User: Which surface of the target, a RusA-like Holliday junction resolvase from Actinomycetes, does this nanobody cover?

Target: MTLLGVFPGPRAWTVQLPSGMELLNANQRLHWRVRSARTKLVRGEAASLARQQKIPTLGRAHIVGEYRPPDRRRRDVANLYPSFKAAIDGLVDAAVLEDDDDTHLVGPDMRLGQVAAGGQLVLHITELPKEGT

Starting nanobody: QVQLVESGGGMVQPGGSLRLSCAASGFTYEPPLSSWVRRAPGKGPEWVSYIIDSTGTTIYADSVKGRFTISRDNAKNTLYLQMNSLKPEDTALYYCARLAFVDDRPVYYWGQGTQVTVSS

Structure prediction before any mutation:
Amino acid sequence: MTLLGVFPGPRAWTVQLPSGMELLNANQRLHWRVRSARTKLVRGEAASLARQQKIPTLGRAHIVGEYRPPDRRRRDVANLYPSFKAAIDGLVDAAVLEDDDDTHLVGPDMRLGQVAAGGQLVLHITELPKEGT
Amino acid sequence: QVQLVESGGGMVQPGGSLRLSCAASGFTYEPPLSSWVRRAPGKGPEWVSYIIDSTGTTIYADSVKGRFTISRDNAKNTLYLQMNSLKPEDTALYYCARLAFVDDRPVYYWGQGTQVTVSS
Repeated sequence: MTLLGVFPGPRAWTVQLPSGMELLNANQRLHWRVRSARTKLVRGEAASLARQQKIPTLGRAHIVGEYRPPDRRRRDVANLYPSFKAAIDGLVDAAVLEDDDDTHLVGPDMRLGQVAAGGQLVLHITELPKEGT
Repeated sequence: QVQLVESGGGMVQPGGSLRLSCAASGFTYEPPLSSWVRRAPGKGPEWVSYIIDSTGTTIYADSVKGRFTISRDNAKNTLYLQMNSLKPEDTALYYCARLAFVDDRPVYYWGQGTQVTVSS
């Protein structure tokens, strides 16, 4: 049983990048210009979405990175780490985090989600308490 | 049907200790974050401690740091809060809480709470 609205928990947000984006995968050997362009796109989109949601600056956060694959083929989600890293850099650009070091960020804890047409990268963000403030 | 049941509360003198437990059932996957939250009389909720299930990373509010220890036993699906050196300001209703993401929304699951009273 859940007591919604009676006892608010820590603040949390979900940033859903658009489905069908060209992503980075550690198994791909991309030309550096293509890798750079995809990195910038993922990073910029995450920053834009965080700003649209007006996610505040968090002293510390836990992030679960969810990849929703385009099909049911077996996958190692760790190969999406470059995409999650680019998206988290976008959160830093948007001042959701001051930095992505271990004093500001726990994670990303990466997981596969359900199938989504075109594939989709999703960040689930939970505010953690600040120490000393 | 997720269930969280807290236990271990009671009355104790200042300086004493209590161990709270939270038994969980009905989760279809491990929620990424488990926590203890307290509500003192006439006050709003205060996060006391978190544990990140994947890494075992623990986080404490400054007011309890060094006195309280959060832990879990995955075999028993039970979350604990060891409270030492208790003070009158620790008097509160203590809840365990677990965060899950359902349909891209954060959803908190709460127990009924267990009362801790610290007075001489």

Advisor: It covers several strands and their neighbouring loops, using its framework as well as its three binding loops, the CDRs. All structures and outcomes here are computed predictions, not assay results. Numbering is sequential along each chain, without an antibody scheme, and residues are the binder's unless assigned to the target.

User: Is binding lower or higher after Ile52Val with Thr55Arg?

Advisor: Higher, by prediction, and this mutant becomes the parent sequence. In CDR2, Val52 keeps isoleucine's contacts with target His62 and Val106. Thr55 only grazes target Asp109, whereas the long, positive arginine forms a salt bridge with it, lies against target Gly107 and hydrogen-bonds to the backbone of target Pro108. That may explain the gain, though neither substitution is isolated.

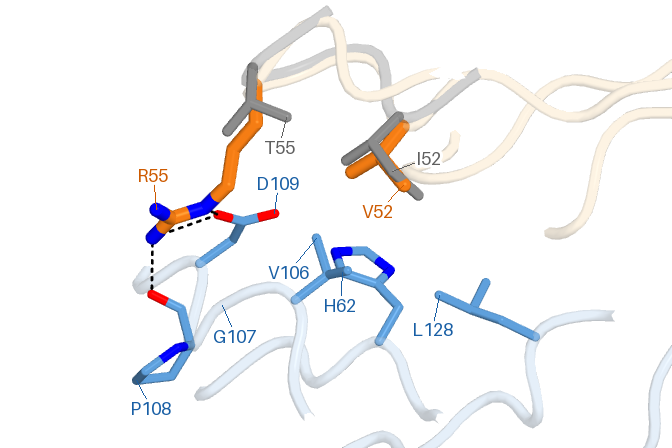
Ile52Val and Thr55Arg near target His62, Val106 and Asp109, with old side chains gray, new ones orange and target residues blue. Only one of the repeated predictions is pictured each time, with dashes for its possible hydrogen bonds; the text follows the consensus of the predictions, so the two can differ.

User: Would Thr57Ile be expected to bind less well than the parent sequence?

Advisor: No, comparable binding is expected, so the parent stays. In CDR2, isoleucine settles against target Val106, which threonine merely brushes. Arg55 loses its backbone hydrogen bond, perhaps cancelling the benefit.

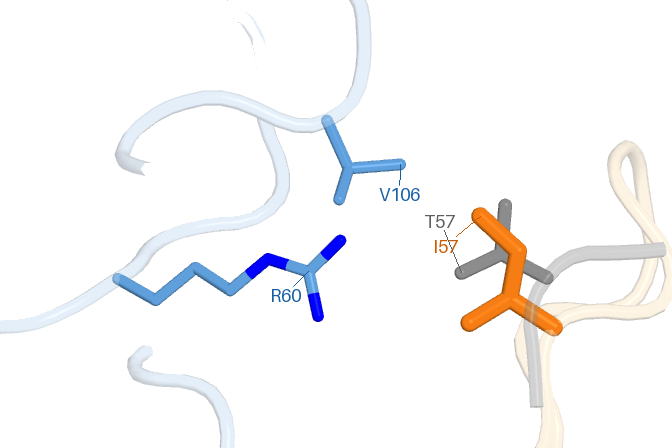
Thr57Ile beside target Arg60 and Val106.

User: Is Ile59Val with Asp104Tyr predicted to be an improvement?

Advisor: No, roughly equal, and neither is kept. Residue 59 in CDR2 trades target Leu128 for Pro129. In CDR3, Tyr104 gives up aspartate's salt bridge to target Arg68 and hydrogen bond to target Gln16. It may compensate by hydrogen-bonding to target Arg68 and Gln120 and touching target Val122.

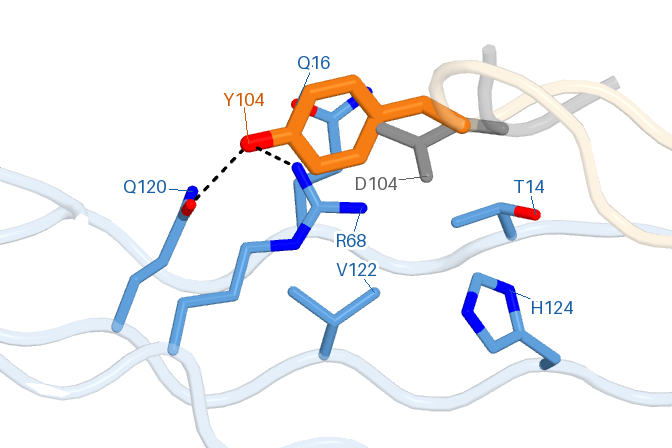
Asp104Tyr among target Gln16, Arg68, Gln120 and Val122.

User: Does Asp53Asn with Arg55Ser weaken or strengthen the association?

Advisor: It weakens the predicted association and is dropped. Residue 53 has no stable target contact in either form, while serine loses all of Arg55's, making it the likelier cause.

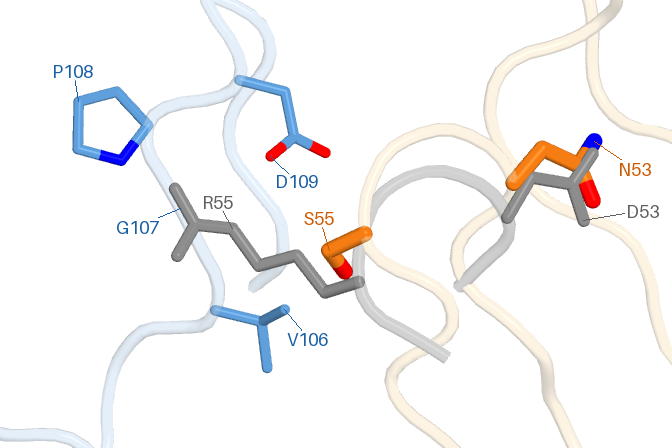
Arg55Ser and Asp53Asn, with target Val106 through Asp109.

User: Is binding lower or higher after Tyr29Trp?

Advisor: Neither; predicted binding is essentially the same, and Tyr29 stays. Either ring in CDR1 rests against target Arg111. Tyrosine's hydrogen bond to it disappears, possibly offset by a new backbone hydrogen bond between Glu30 and that arginine.

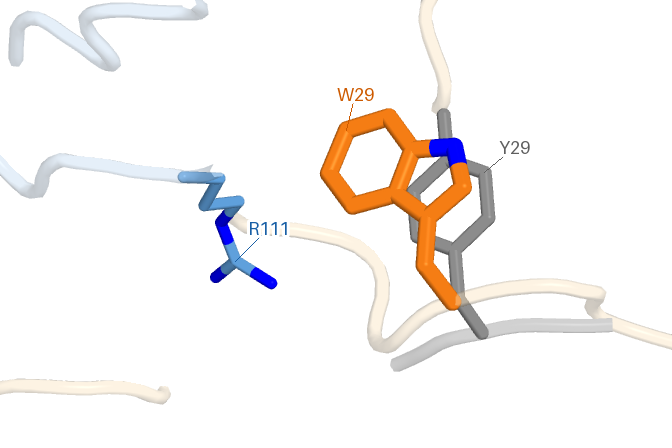
Tyr29Trp beside target Arg111.

User: Would Asp104Glu be expected to bind less well?

Advisor: Yes, weaker binding is predicted, so Asp104 remains. Glutamate preserves the salt bridge to target Arg68 but loses the hydrogen bond to target Gln16. The right charge apparently cannot make up for a poorer fit.

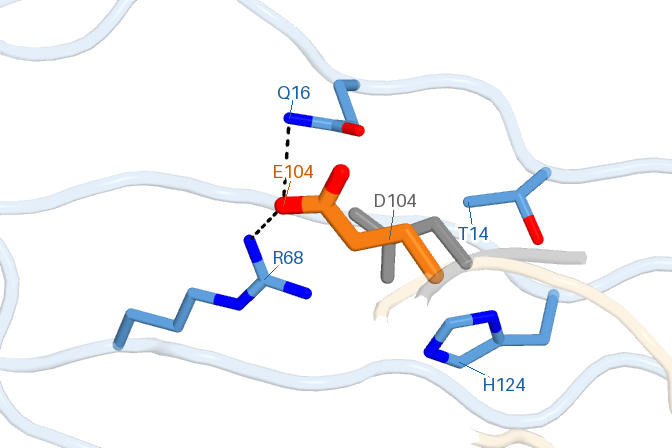
Asp104Glu among target Thr14, Gln16 and Arg68.

User: Is Val102Pro predicted to improve on the parent sequence?

Advisor: Yes, an improvement, and it is carried forward. Neither residue holds a contact with the target, but Asp104 gains a hydrogen bond to target His124. Proline restricts the backbone and may hold CDR3 in a suitable shape.

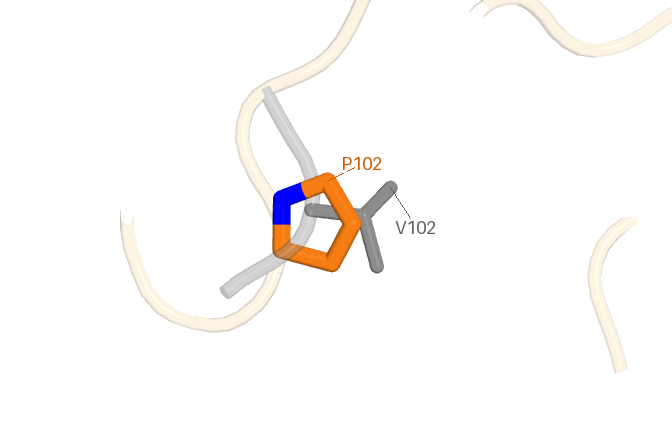
Val102Pro, with no target residue near enough to draw.

User: Does Tyr50Val with Val52Tyr weaken or strengthen the association?

Advisor: It greatly weakens the modelled association, and both are discarded. In CDR2, Val50 keeps target Pro10 but loses Pro129. Tyr52 adds contact with target Thr126 and a hydrogen bond to target Glu127's backbone, yet Pro32, Pro45 and Arg55 lose contacts. Relocating the bulky ring may disturb how the binder sits.

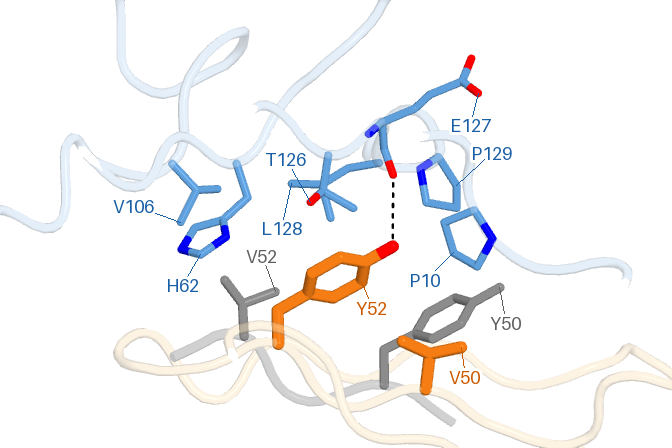
Val52Tyr and Tyr50Val near target Pro10, His62, Glu127 and Pro129.

User: Is binding lower or higher after Arg55Ser alone?

Advisor: Lower in the prediction, so Arg55 stays. Serine makes neither the salt bridge to target Asp109 nor the hydrogen bond to target Pro108, and Asp104 also loses target His124. This isolates the arginine's value, which probably comes from its reach and charge.

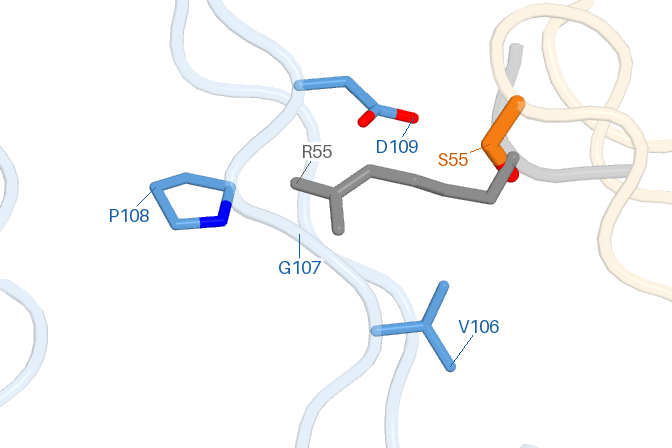
Arg55Ser beside target Val106 through Asp109.

User: Would Val52Ile with Arg55Thr be predicted to bind less well?

Advisor: Yes, weaker binding is expected, and this reversion is dropped. Ile52 touches target His62 and Leu128 just as valine does, while Thr55 loses arginine's polar bonds and only skims target Val106. That points again to position 55, leaving valine's own contribution unsettled.

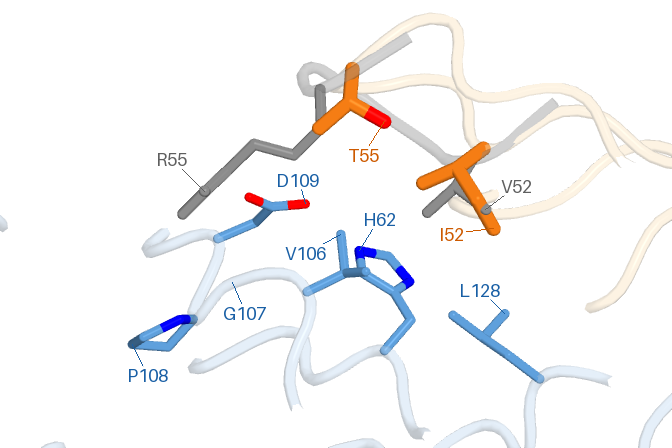
Val52Ile and Arg55Thr near target His62, Asp109 and Leu128.

User: Is Tyr50His with Ser54Asn predicted to be an improvement?

Advisor: Yes, and both enter the parent sequence. Histidine keeps tyrosine's contacts with target Pro10 and Pro129, while Asn54 in CDR2 loses serine's hydrogen bond to target Asp109. In the framework, Trp47 moves from target Gly9 and Pro10 to Pro129, and Tyr95 gains target Leu4. These mixed changes do not clearly explain the gain.

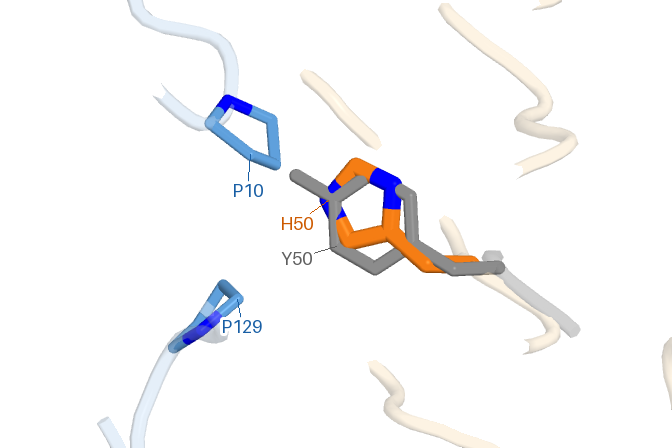
Tyr50His beside target Pro10 and Pro129.

User: Does Phe101His weaken or strengthen the association?

Advisor: It sharply weakens the predicted association, so Phe101 remains. This CDR3 phenylalanine lies against target Ala12 and His124 on the strands. Histidine holds neither contact, and the binder shifts position, suggesting that this patch needs a more hydrophobic ring.

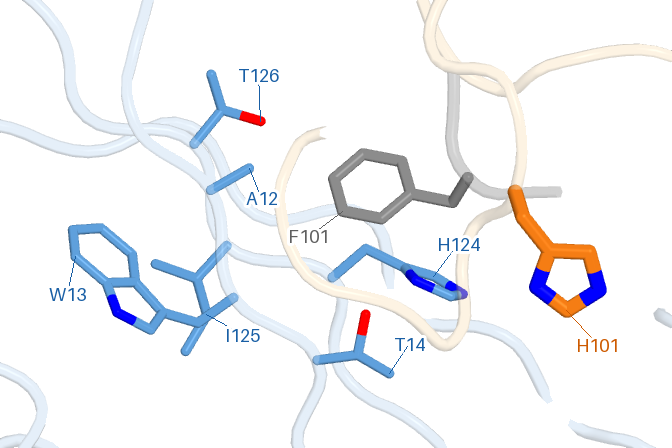
Phe101His near target Ala12, His124 and Thr126.

User: Is binding lower or higher after Arg105Leu with Tyr108Leu?

Advisor: Much lower, as computed, and neither CDR3 substitution is kept. Residue 105 has no lasting target contact either way. Tyr108 rests on target Pro10 and hydrogen-bonds to its backbone, while leucine, lacking a hydroxyl, touches target Phe7 instead. That loss is a plausible cause, though Arg105Leu may contribute.

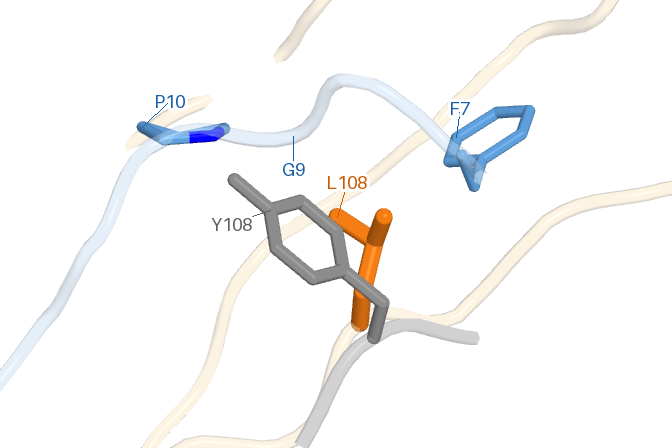
Tyr108Leu near target Phe7, Gly9 and Pro10.

User: Would Asp104Gly with Arg105Thr be expected to bind less well?

Advisor: Yes, far weaker binding is predicted, and the parent stands. Gly104 retains only the backbone hydrogen bond to target Thr14, losing the bonds to target Gln16, Arg68 and His124. Thr105, like arginine, makes no stable contact. The missing aspartate and a looser loop could both matter, but the substitutions are not separated.

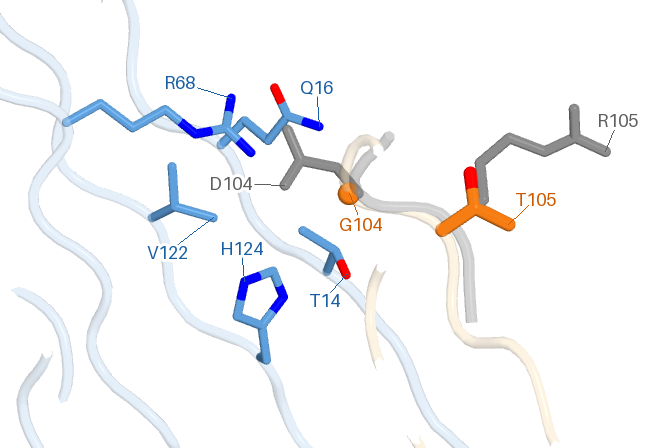
Asp104Gly and Arg105Thr near target Thr14, Gln16, Arg68 and His124.

User: Is Tyr29Trp with Arg105Gly predicted to be an improvement?

Advisor: No, a step backward, and it is set aside. Trp29 still meets target Arg111. Gly105 comes into faint contact with target Thr14, while Asp104 loses its packing there and its hydrogen bond to target His124. Since Tyr29Trp alone is neutral in an earlier parent, glycine loosening CDR3 is the likelier cause.

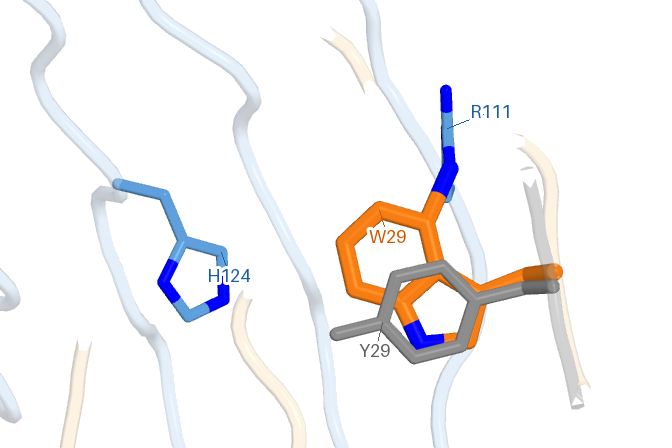
Tyr29Trp with target Arg111 and His124.

User: Does Arg55Tyr with Ile59Tyr weaken or strengthen the association?

Advisor: It weakens it in the model, and neither is adopted. Tyr55 touches target Val106 and Asp109 but lacks arginine's salt bridge and backbone hydrogen bond. Tyr59 keeps isoleucine's contacts, reaches target Glu131 and hydrogen-bonds to target Arg60, seemingly without making up the loss.

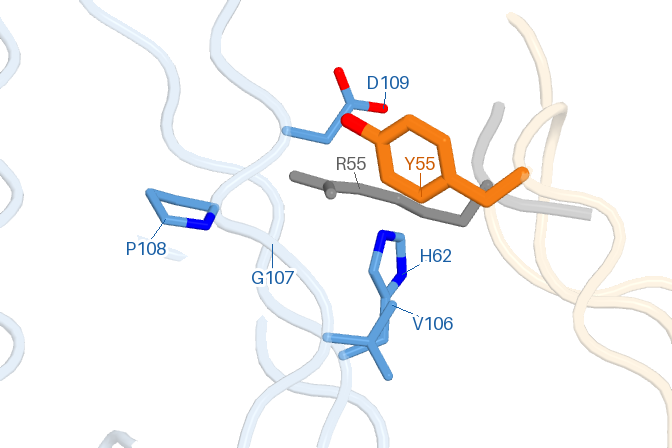
Arg55Tyr near target Val106, Pro108 and Asp109.

User: Is binding lower or higher after Asp104Arg?

Advisor: Lower, by prediction, so Asp104 stays. Arginine reaches target Val122 but loses the hydrogen bonds to target Gln16 and His124. It also replaces the salt bridge with a positive charge beside target Arg68, which probably repels it.

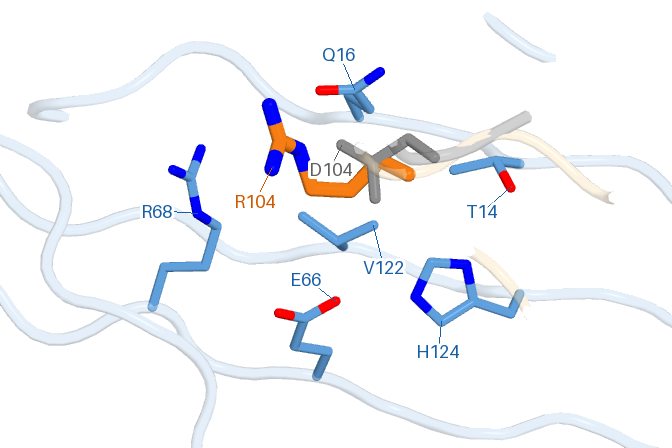
Asp104Arg among target Gln16, Arg68, Val122 and His124.

User: Which design is best overall?

Advisor: The one carrying Tyr50His, Ile52Val, Ser54Asn, Thr55Arg and Val102Pro. It is predicted to bind far better than the start, with a confidently modelled interface.

Final nanobody: QVQLVESGGGMVQPGGSLRLSCAASGFTYEPPLSSWVRRAPGKGPEWVSHIVDNRGTTIYADSVKGRFTISRDNAKNTLYLQMNSLKPEDTALYYCARLAFPDDRPVYYWGQGTQVTVSS

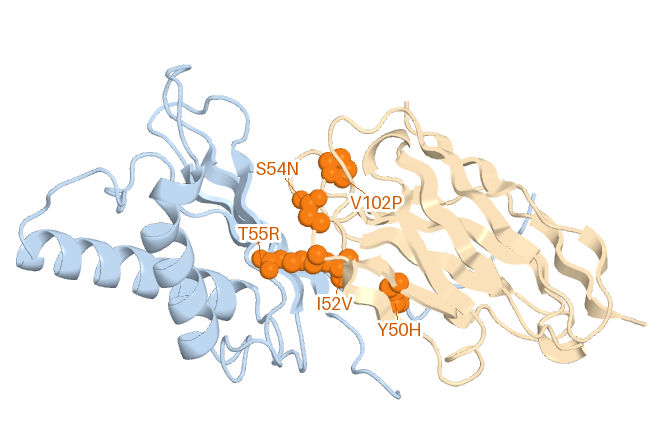
The final complex, with the target pale blue, the binder pale orange and side chains that differ from the start as orange spheres.

User: What does this target want from a binder?

Advisor: The predictions favor two charged anchors: Arg55 reaching target Asp109 and the Pro108 backbone, and Asp104 meeting target Arg68, Gln16 and His124. They also favor hydrophobic Phe101 over target Ala12 and His124, a rigid proline at 102, and probably Tyr108 at target Pro10. His50 and a compact Val52 suit the patch around target Leu128 and Pro129, though their evidence, like that for Asn54, comes only from paired substitutions. Framework Val37, Tyr95 and Trp110 cover the target's hydrophobic Leu4 and Phe7.

The predictions argue against serine at 55, histidine at 101, and glutamate or arginine at 104, although tyrosine there is tolerated alongside Ile59Val. Paired substitutions also caution against threonine or tyrosine at 55, glycine at 104 or 105, leucines at 105 and 108, and moving the aromatic ring from 50 to 52.